User: The target is a DUF1508 domain-containing protein, and the binder is an antibody Fv, numbered sequentially along each chain.

Target: MINTDDTLRCTQGNDFYTEGKIYKVGRIVNNKHFQILTDNNTDHWYATLDDKGIYVSFDSEVADTKRACFEKINELSNDC

Starting design: VH: EVKLLESGPGLVQPSQTLSLTCTVSGFSDDVNGDSWVRQPPGKGLEWIAAIDPFGETDYNSALKSRLSINRDTSKSQVFLKMNSLQTEDTAIYFCTRDYQNFAFFYWGPGTMVTVSS VL: DIQMTQSPPSLSASLGDKVTITCQASQDVGRYVAWYQQKPGKAPRQLIRYTKYLRLGTPSRFSGSGSGRDFSFSISNVASEDIASYYCLQFYNPYTFGAGTKLEIK

Co-folded model of the target and the binder:
């Protein structure tokens, strides 16, 4: 479950998100879609949560940028 | 392919209520912002109403008292009502849809509304 | 309400010229500015969003810049297909188009 102000780690970057960086969840649209804020919380894109994980994707016919992928940050992630 | 198509009455008389429908096809997701933008003949673009992905509405402040925007996601339709029409409301009315956070990304061809006695 | 003051209202250019259109916001809008092209008898098309990001399919001779209150849109190497009206849009709160700039080729 994703909530506003949760933090996510970018695991695959694109023009808007940098691999390895931490990003904040913005407003929640529904149980599948929500905002992920960009650097300095200045903008956002809409993400999808499904069985493929958490990602921001673009229709290849609309924008020439690749999918960004994310994972939830656990408080005790030192076992990784 | 995303397509938007406006439908409306064409000719209306002053003081009547305008009702416009935008039918959207070919979209892949339920995260959509939609707007109405009008253009009087020979003049520039004027944003008039929007409804965001969260269902929150906004209106051009000069027109707000006369406007209502609504959405029926089950039918993929967006509606505009404008009360108390005057001849100055004569314009082409476009519906638009955002793509992601790209404002007014998809546009319909527009429908002409003429307000005349 | 946020006003967008677009200049000039019209431009006449020769093929190959560089032209620049400006918009000034009445208050700080960050980088929430987009630019639209409208050819006669057609619906507008977004060319640039968030000040400088080109839409896929927008030729690289189009560019945008600015922040805060002052924004510019440029066409280098103007071509005959660029005959159109151009509009800025602030989408910070909520939406305001500039008055437009009609580009003609002499």
């Amino acid at each position: 479950m994703i909530n506003t102000d949760d933090t996510l780690r970018c695991t695959q970057g694109n023009d808007f998100y940098t691999e390895g960086k931490i990003y904040k969840v913005g407003r929640i649209v529904n149980n599948k879609h929500f905002q992920i804020l960009t650097d300095n919380n200045t903008d956002h894109w809409y993400a999808t949560l499904d069985d493929k994980g958490i990602y921001v994707s673009f229709d290849s016919e609309v924008a020439d940028t690749k999918r960004a992928c994310f994972e939830k940050i656990n408080e005790l992630s030192n076992d990784c | 392919e995303v397509k938007l198509l406006e439908s409306g009455p064409g000719l209306v008389q002053p003081s009547q209520t305008l009702s416009l429908t935008c039918t959207v096809s070919g979209f892949s997701d339920d995260v959509n912002g939609d707007s109405w933008v009008r253009q009087p003949p020979g003049k520039g673009l004027e944003w008039i109403a929007a409804i965001d992905p969260f269902g929150e509405t906004d209106y051009n402040s000069a027109l707000k008292s006369r406007l209502s925007i609504n959405r029926d996601t089950s039918k993929s339709q967006v509606f505009l009502k404008m009360n108390s029409l005057q001849t100055e409301d004569t314009a082409i009315y476009f519906c638009t849809r955002d793509y992601q956070n790209f404002a007014f990304f998809y546009w319909g061809p527009g429908t002409m509304v003429t307000v005349s006695s | 309400d946020i006003q967008m003051t677009q200049s000039p209202p019209s431009l006449s250019a020769s093929l190959g010229d560089k032209v620049t259109i400006t918009c000034q916001a009445s208050q700080d809008v960050g980088r929430y500015v987009a630019w639209y092209q409208q050819k006669p008898g057609k619906a507008p098309r977004q060319l640039i969003r968030y000040t400088k990001y080109l839409r896929l399919g927008t030729p690289s001779r189009f560019s945008g810049s600015g922040s805060g209150r002052d924004f510019s849109f440029s066409i280098s190497n103007v071509a005959s297909e660029d005959i159109a009206s151009y509009y800025c849009l602030q989408f910070y709160n909520p939406y305001t188009f500039g008055a437009g700039t009609k580009l003609e080729i002499k």

Advisor: All structures and outcomes here are computed, so the verdicts reflect predicted interface scores, not measured affinities.

User: What happens with tyrosine in place of both VH Glu56 and VH Gln100?

Advisor: Predicted affinity decreases sharply. In the starting design, Glu56 in CDR-H2 forms a salt bridge with target Arg27. Gln100 in CDR-H3 lies against target Trp45, Tyr46 and Phe58 and hydrogen-bonds to the backbone of Tyr46 and Ser57. The mutant cannot be placed reliably, and either the lost charge or the added bulk could be responsible.

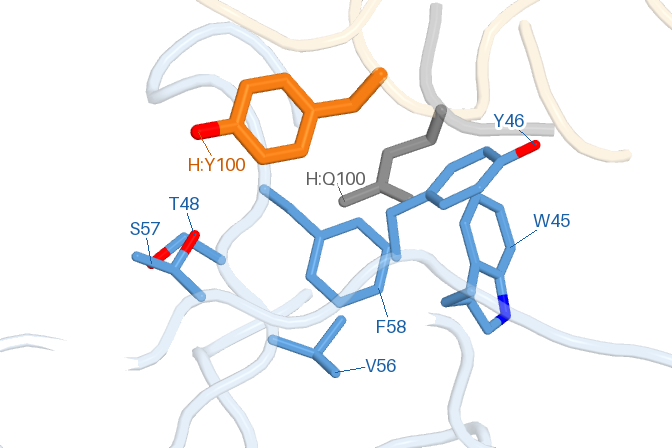
Tyrosine in place of VH Gln100 near target Trp45, Tyr46 and Phe58, with the old side chain gray, the new one orange and target residues blue. These views use one predicted model apiece and draw its polar contacts as dashes; a bond that most other predictions lack is treated as absent in the text.

User: And glutamine in place of VH Phe105?

Advisor: The score is essentially unchanged. This CDR-H3 ring rests on target Val62, whereas glutamine finds no lasting partner. A new salt bridge from VL Arg49 to target Asp59 may help compensate.

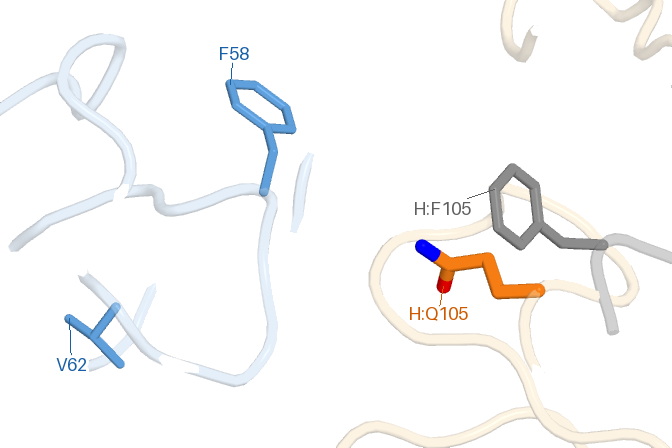
Glutamine in place of VH Phe105, with target Phe58 and Val62.

User: Serine in place of VH Phe54?

Advisor: This mutant is far inferior by the score. The CDR-H2 phenylalanine covers target Arg27, Ile28, Val29, Gln35 and Tyr46, and with serine no dependable pose emerges. A small polar side chain probably cannot fill that broad, partly hydrophobic patch.

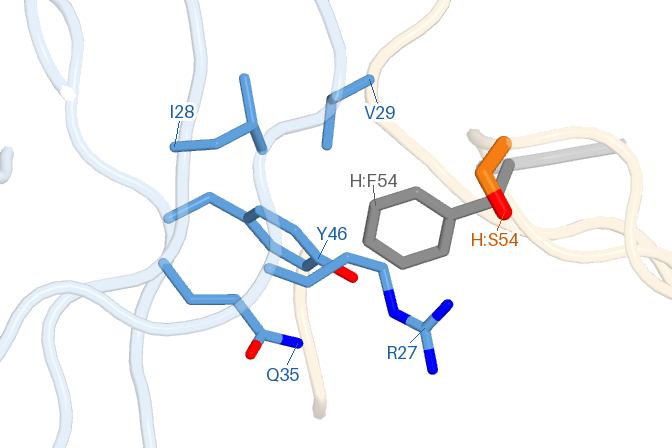
Serine in place of VH Phe54, with target Arg27, Val29 and Tyr46.

User: Glutamine in place of VH Phe105, with serine in place of VL Lys52?

Advisor: Predicted affinity holds level. The pose shifts, and Gln105 trades packing on target Val62 for a hydrogen bond to Asp59. Neither residue at VL 52, in CDR-L2, engages the target steadily.

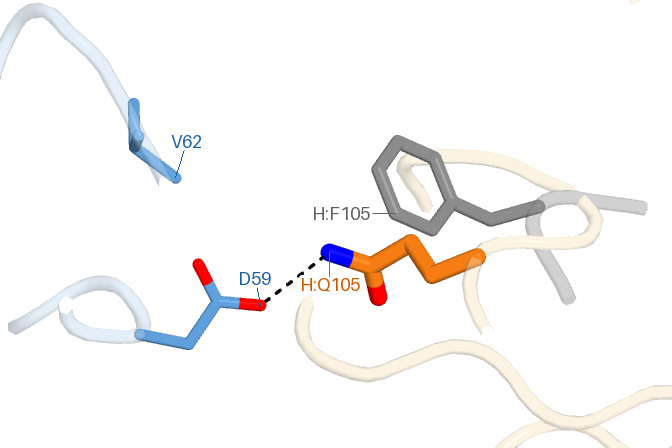
Glutamine in place of VH Phe105, with target Asp59 and Val62.

User: What about phenylalanine in place of VH Tyr99, with glutamine in place of VH Phe105?

Advisor: The score barely moves. Tyr99 in CDR-H3 contacts target Phe58, Asp59 and Val62 and hydrogen-bonds to the Asp59 backbone. Phenylalanine keeps only the packing on Asp59, which Gln105 just grazes. New packing by VH Phe102 and VL Tyr50 may offset the losses.

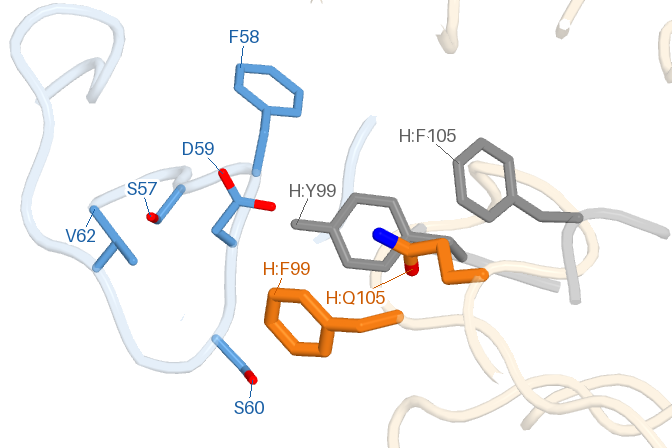
Phenylalanine in place of VH Tyr99 and glutamine in place of VH Phe105, with target Phe58, Asp59 and Val62.

User: Leucine in place of VH Phe102?

Advisor: It scores about the same. The pose shifts, and this CDR-H3 position moves from target Trp45 to Phe58 and Asp59, apparently exchanging one packing surface for another.

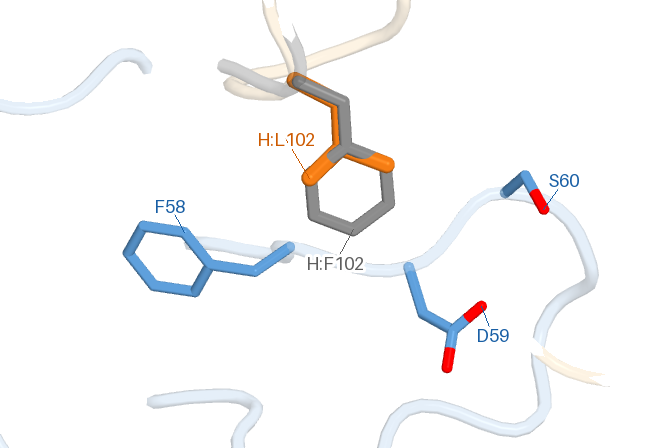
Leucine in place of VH Phe102 near target Phe58 and Asp59, with the old binder overlaid on the new pose.

User: Isoleucine in place of VL Leu56?

Advisor: Predicted affinity stays put. This similar hydrophobic side chain keeps the CDR-L2 contacts with target Glu61 and Val62 and adds Ala63. The starting design remains the best design so far.

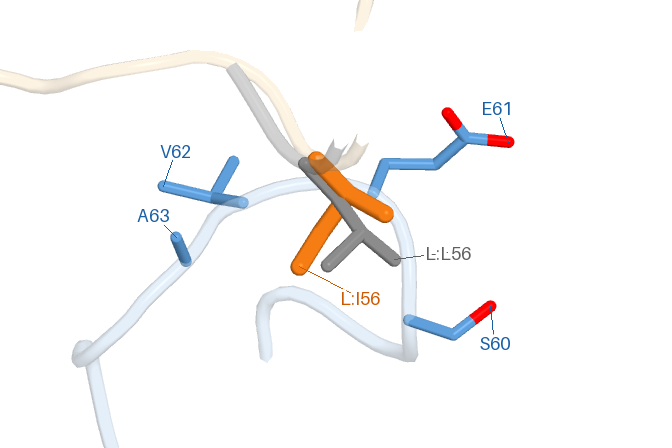
Isoleucine in place of VL Leu56 near target Glu61, Val62 and Ala63, with the old binder overlaid on the new pose.

User: Valine in place of VH Asp29, with arginine in place of VH Asn101?

Advisor: Predicted affinity increases, and both edits carry forward. Position 29 in CDR-H1 only brushes target His33, before and after. In CDR-H3, arginine gives up asparagine's hydrogen bonds to target Asp43 and the His44 backbone but stays against Trp45. VH Tyr99 gains a hydrogen bond to target Asp59, and VH Phe102 gains packing on Phe58 and Ala63. Removing a negative charge and adding a positive one may suit this acidic target, though neither edit can be credited alone.

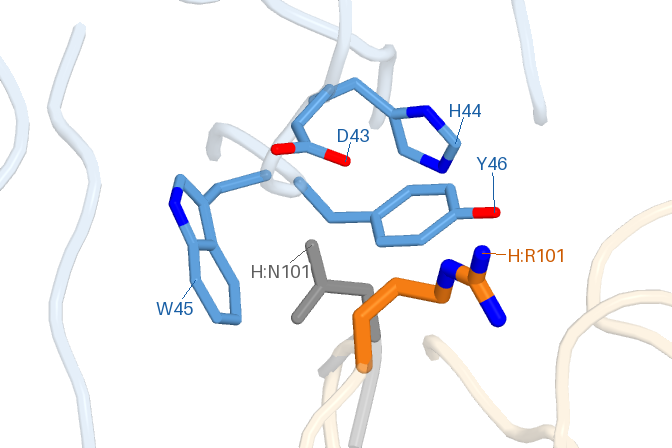
Arginine in place of VH Asn101, with target Asp43, His44 and Trp45.

User: On that design, tyrosine in place of VH Phe54 and aspartate in place of VL Phe91?

Advisor: The pair is much inferior by the score. Tyr54 adds a hydrogen bond to the target Arg27 backbone but loses Ile28 and Gln35. Position 91 in CDR-L3 has no steady target contact either way, so any harm from a charge there would presumably be indirect, perhaps through loop support.

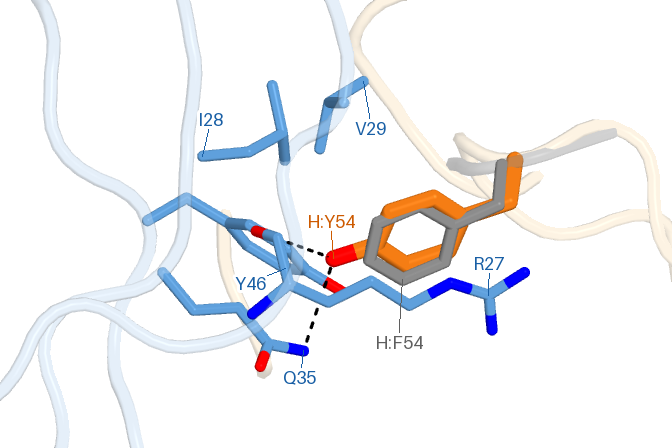
Tyrosine in place of VH Phe54, with target Arg27, Ile28 and Gln35.

User: Isoleucine in place of VH Val31, with glutamine in place of VH Arg101?

Advisor: A large decrease in predicted affinity follows. In CDR-H1, isoleucine keeps valine's contact with target His33 but loses Tyr46. Gln101 leaves target Trp45 and hydrogen-bonds to His44. Either lost aromatic contact, or the missing charge, could matter.

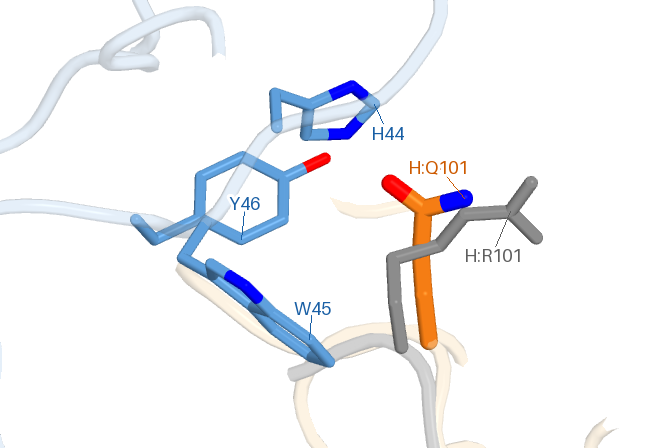
Glutamine in place of VH Arg101, with target His44 and Trp45.

User: Valine in place of VH Phe102, with glycine in place of VL Tyr32?

Advisor: By the score, this is inferior. Phe102 now spans target Trp45, Phe58, Val62 and Ala63, while Tyr32 in CDR-L1 hydrogen-bonds to target Asp43. Both replacements lose steady contact, probably because they are too short.

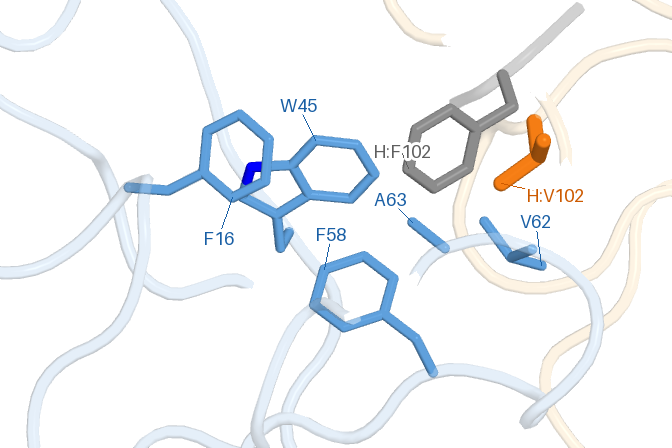
Valine in place of VH Phe102, with target Trp45, Phe58, Val62 and Ala63.

User: Tyrosine in place of VH Arg101, with methionine in place of VL Leu56?

Advisor: Predicted affinity decreases steeply. Tyr101 keeps target Trp45 and adds His44, but carries no charge. Met56 retains target Asp64 while losing Glu61 and Ala63. Hydrogen bonds from VH Tyr99 to target Asp59 and from VH Gln100 to the Tyr46 backbone also disappear. The two edits' effects cannot be separated.

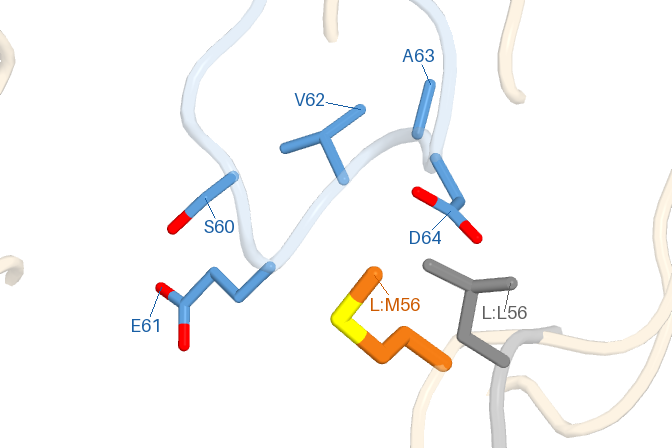
Methionine in place of VL Leu56, with target Glu61, Ala63 and Asp64.

User: Aspartate in place of VH Glu56, with leucine in place of VH Phe102?

Advisor: This mutant is inferior to the best design so far. Aspartate preserves the salt bridge to target Arg27, but leucine keeps only Trp45 among the ring's partners. Although tolerated in the starting design, leucine may cost more now that Phe102 reaches further. The shorter acid could also contribute.

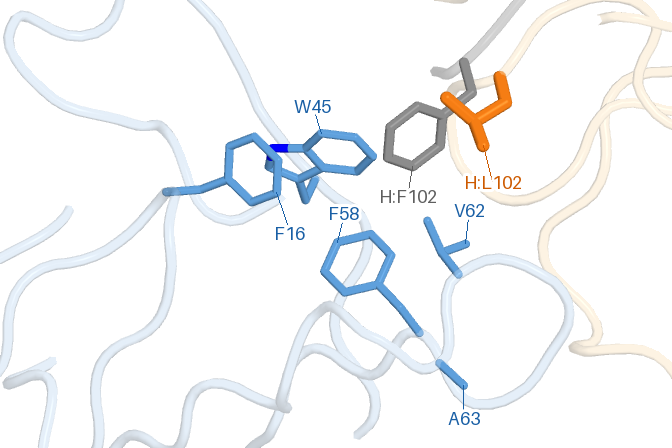
Leucine in place of VH Phe102, with target Trp45, Phe58, Val62 and Ala63.

User: Threonine in place of VH Val29?

Advisor: The mutant is superior by the score and becomes the best design so far. Valine only skims target His33, and threonine has no steady target contact, so the contacts do not explain the gain.

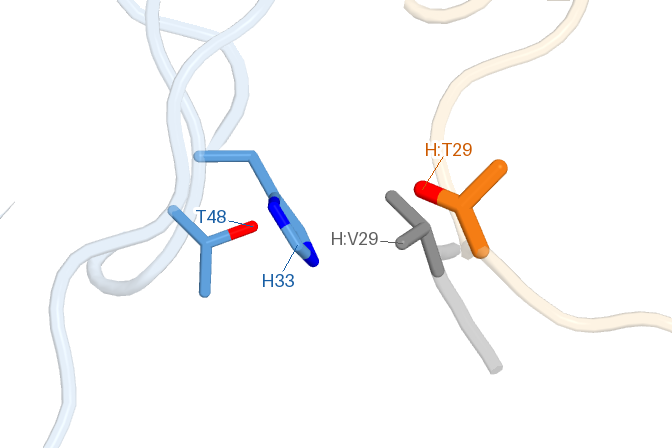
Threonine in place of VH Val29, with target His33 and Thr48.

User: From there, tyrosine in place of VH Phe54 and lysine in place of VL Tyr32?

Advisor: Predicted affinity is about even. Tyr54 keeps the ring's packing and adds hydrogen bonds to target Gln35 and the Arg27 backbone. Lys32 exchanges hydrogen bonds to target Asp43 and the Thr42 backbone for a salt bridge to Asp43. VL Arg31 loses its own bridge to that residue, so the pairing may simply change hands.

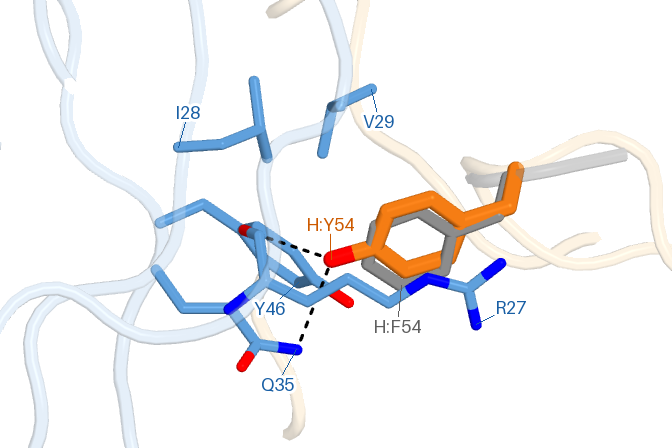
Tyrosine in place of VH Phe54, with target Arg27, Val29 and Gln35.

User: And tyrosine in place of VH Phe54 alone?

Advisor: There is no appreciable change in score. The same two hydrogen bonds form, perhaps only repaying the cost of taking the hydroxyl out of water. This points to VL Asp91 as the likelier problem in the earlier pair, though that design also differed at VH 29.

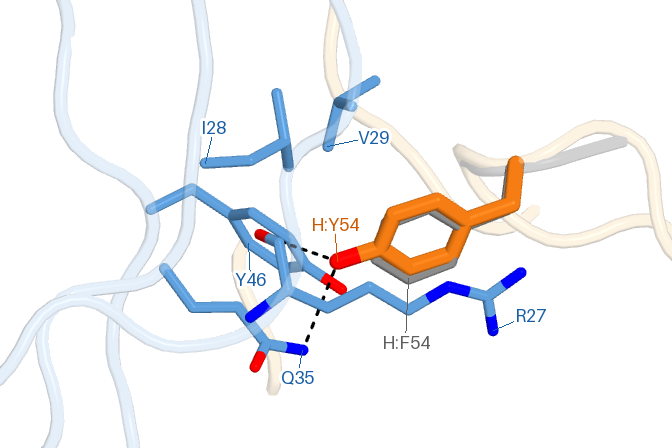
Tyrosine in place of VH Phe54, with target Arg27, Gln35 and Tyr46.

User: Tyrosine in place of VH Phe54, with glutamine in place of VH Phe105?

Advisor: Predicted affinity decreases. Tyr54 makes the same contacts as it does alone, but Gln105 abandons the ring's packing on target Glu61 and Val62. VH Tyr99 also loses Val62 and its hydrogen bonds to Asp59. Since Tyr54 alone is neutral, glutamine is the likely cause, despite being tolerated in the starting design.

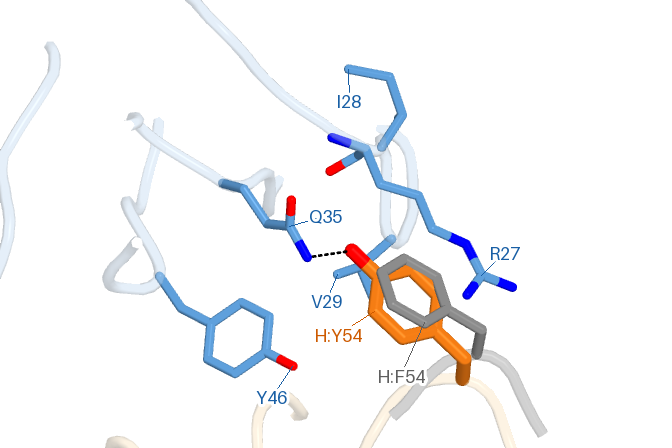
Tyrosine in place of VH Phe54, with target Arg27, Ile28 and Val29.

User: Which design is best overall?

Advisor: The one with threonine in place of VH Asp29 and arginine in place of VH Asn101. It is far superior to the start by the score, and its interface is predicted with confidence.

Final design: VH: EVKLLESGPGLVQPSQTLSLTCTVSGFSTDVNGDSWVRQPPGKGLEWIAAIDPFGETDYNSALKSRLSINRDTSKSQVFLKMNSLQTEDTAIYFCTRDYQRFAFFYWGPGTMVTVSS VL: DIQMTQSPPSLSASLGDKVTITCQASQDVGRYVAWYQQKPGKAPRQLIRYTKYLRLGTPSRFSGSGSGRDFSFSISNVASEDIASYYCLQFYNPYTFGAGTKLEIK

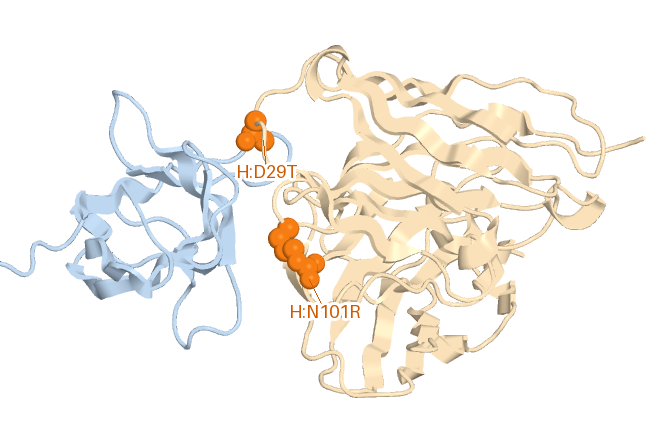
The final complex, with the target pale blue, the binder pale orange and the changed side chains as orange spheres.

User: What does this target want from a binder?

Advisor: The predictions favor an aromatic ring at VH 54, phenylalanine or tyrosine, over target Arg27, Ile28, Val29 and Tyr46. Beside it, VH Glu56 pairs with Arg27 and VH Val31 fits against His33 and Tyr46.

CDR-H3 carries much of the rest: Gln100 bonds to the target Tyr46 backbone, Arg101 lies on Trp45, and rings at 99, 102 and 105 cover the stretch from Phe58 to Ala63. Hydrogen-bond donors or positive charges suit the target's acidic loops, as with VL Arg31 and Tyr32 at Asp43 and VL Arg55 at Glu61. At VH 29, threonine is favored over valine.

The predictions argue against serine at VH 54 and, in the improved design, probably glutamine at VH 105. Shrinking VH 102, replacing VH Gln100 or Arg101, and putting an acid at VL 91 also look risky, though that evidence comes only from paired edits.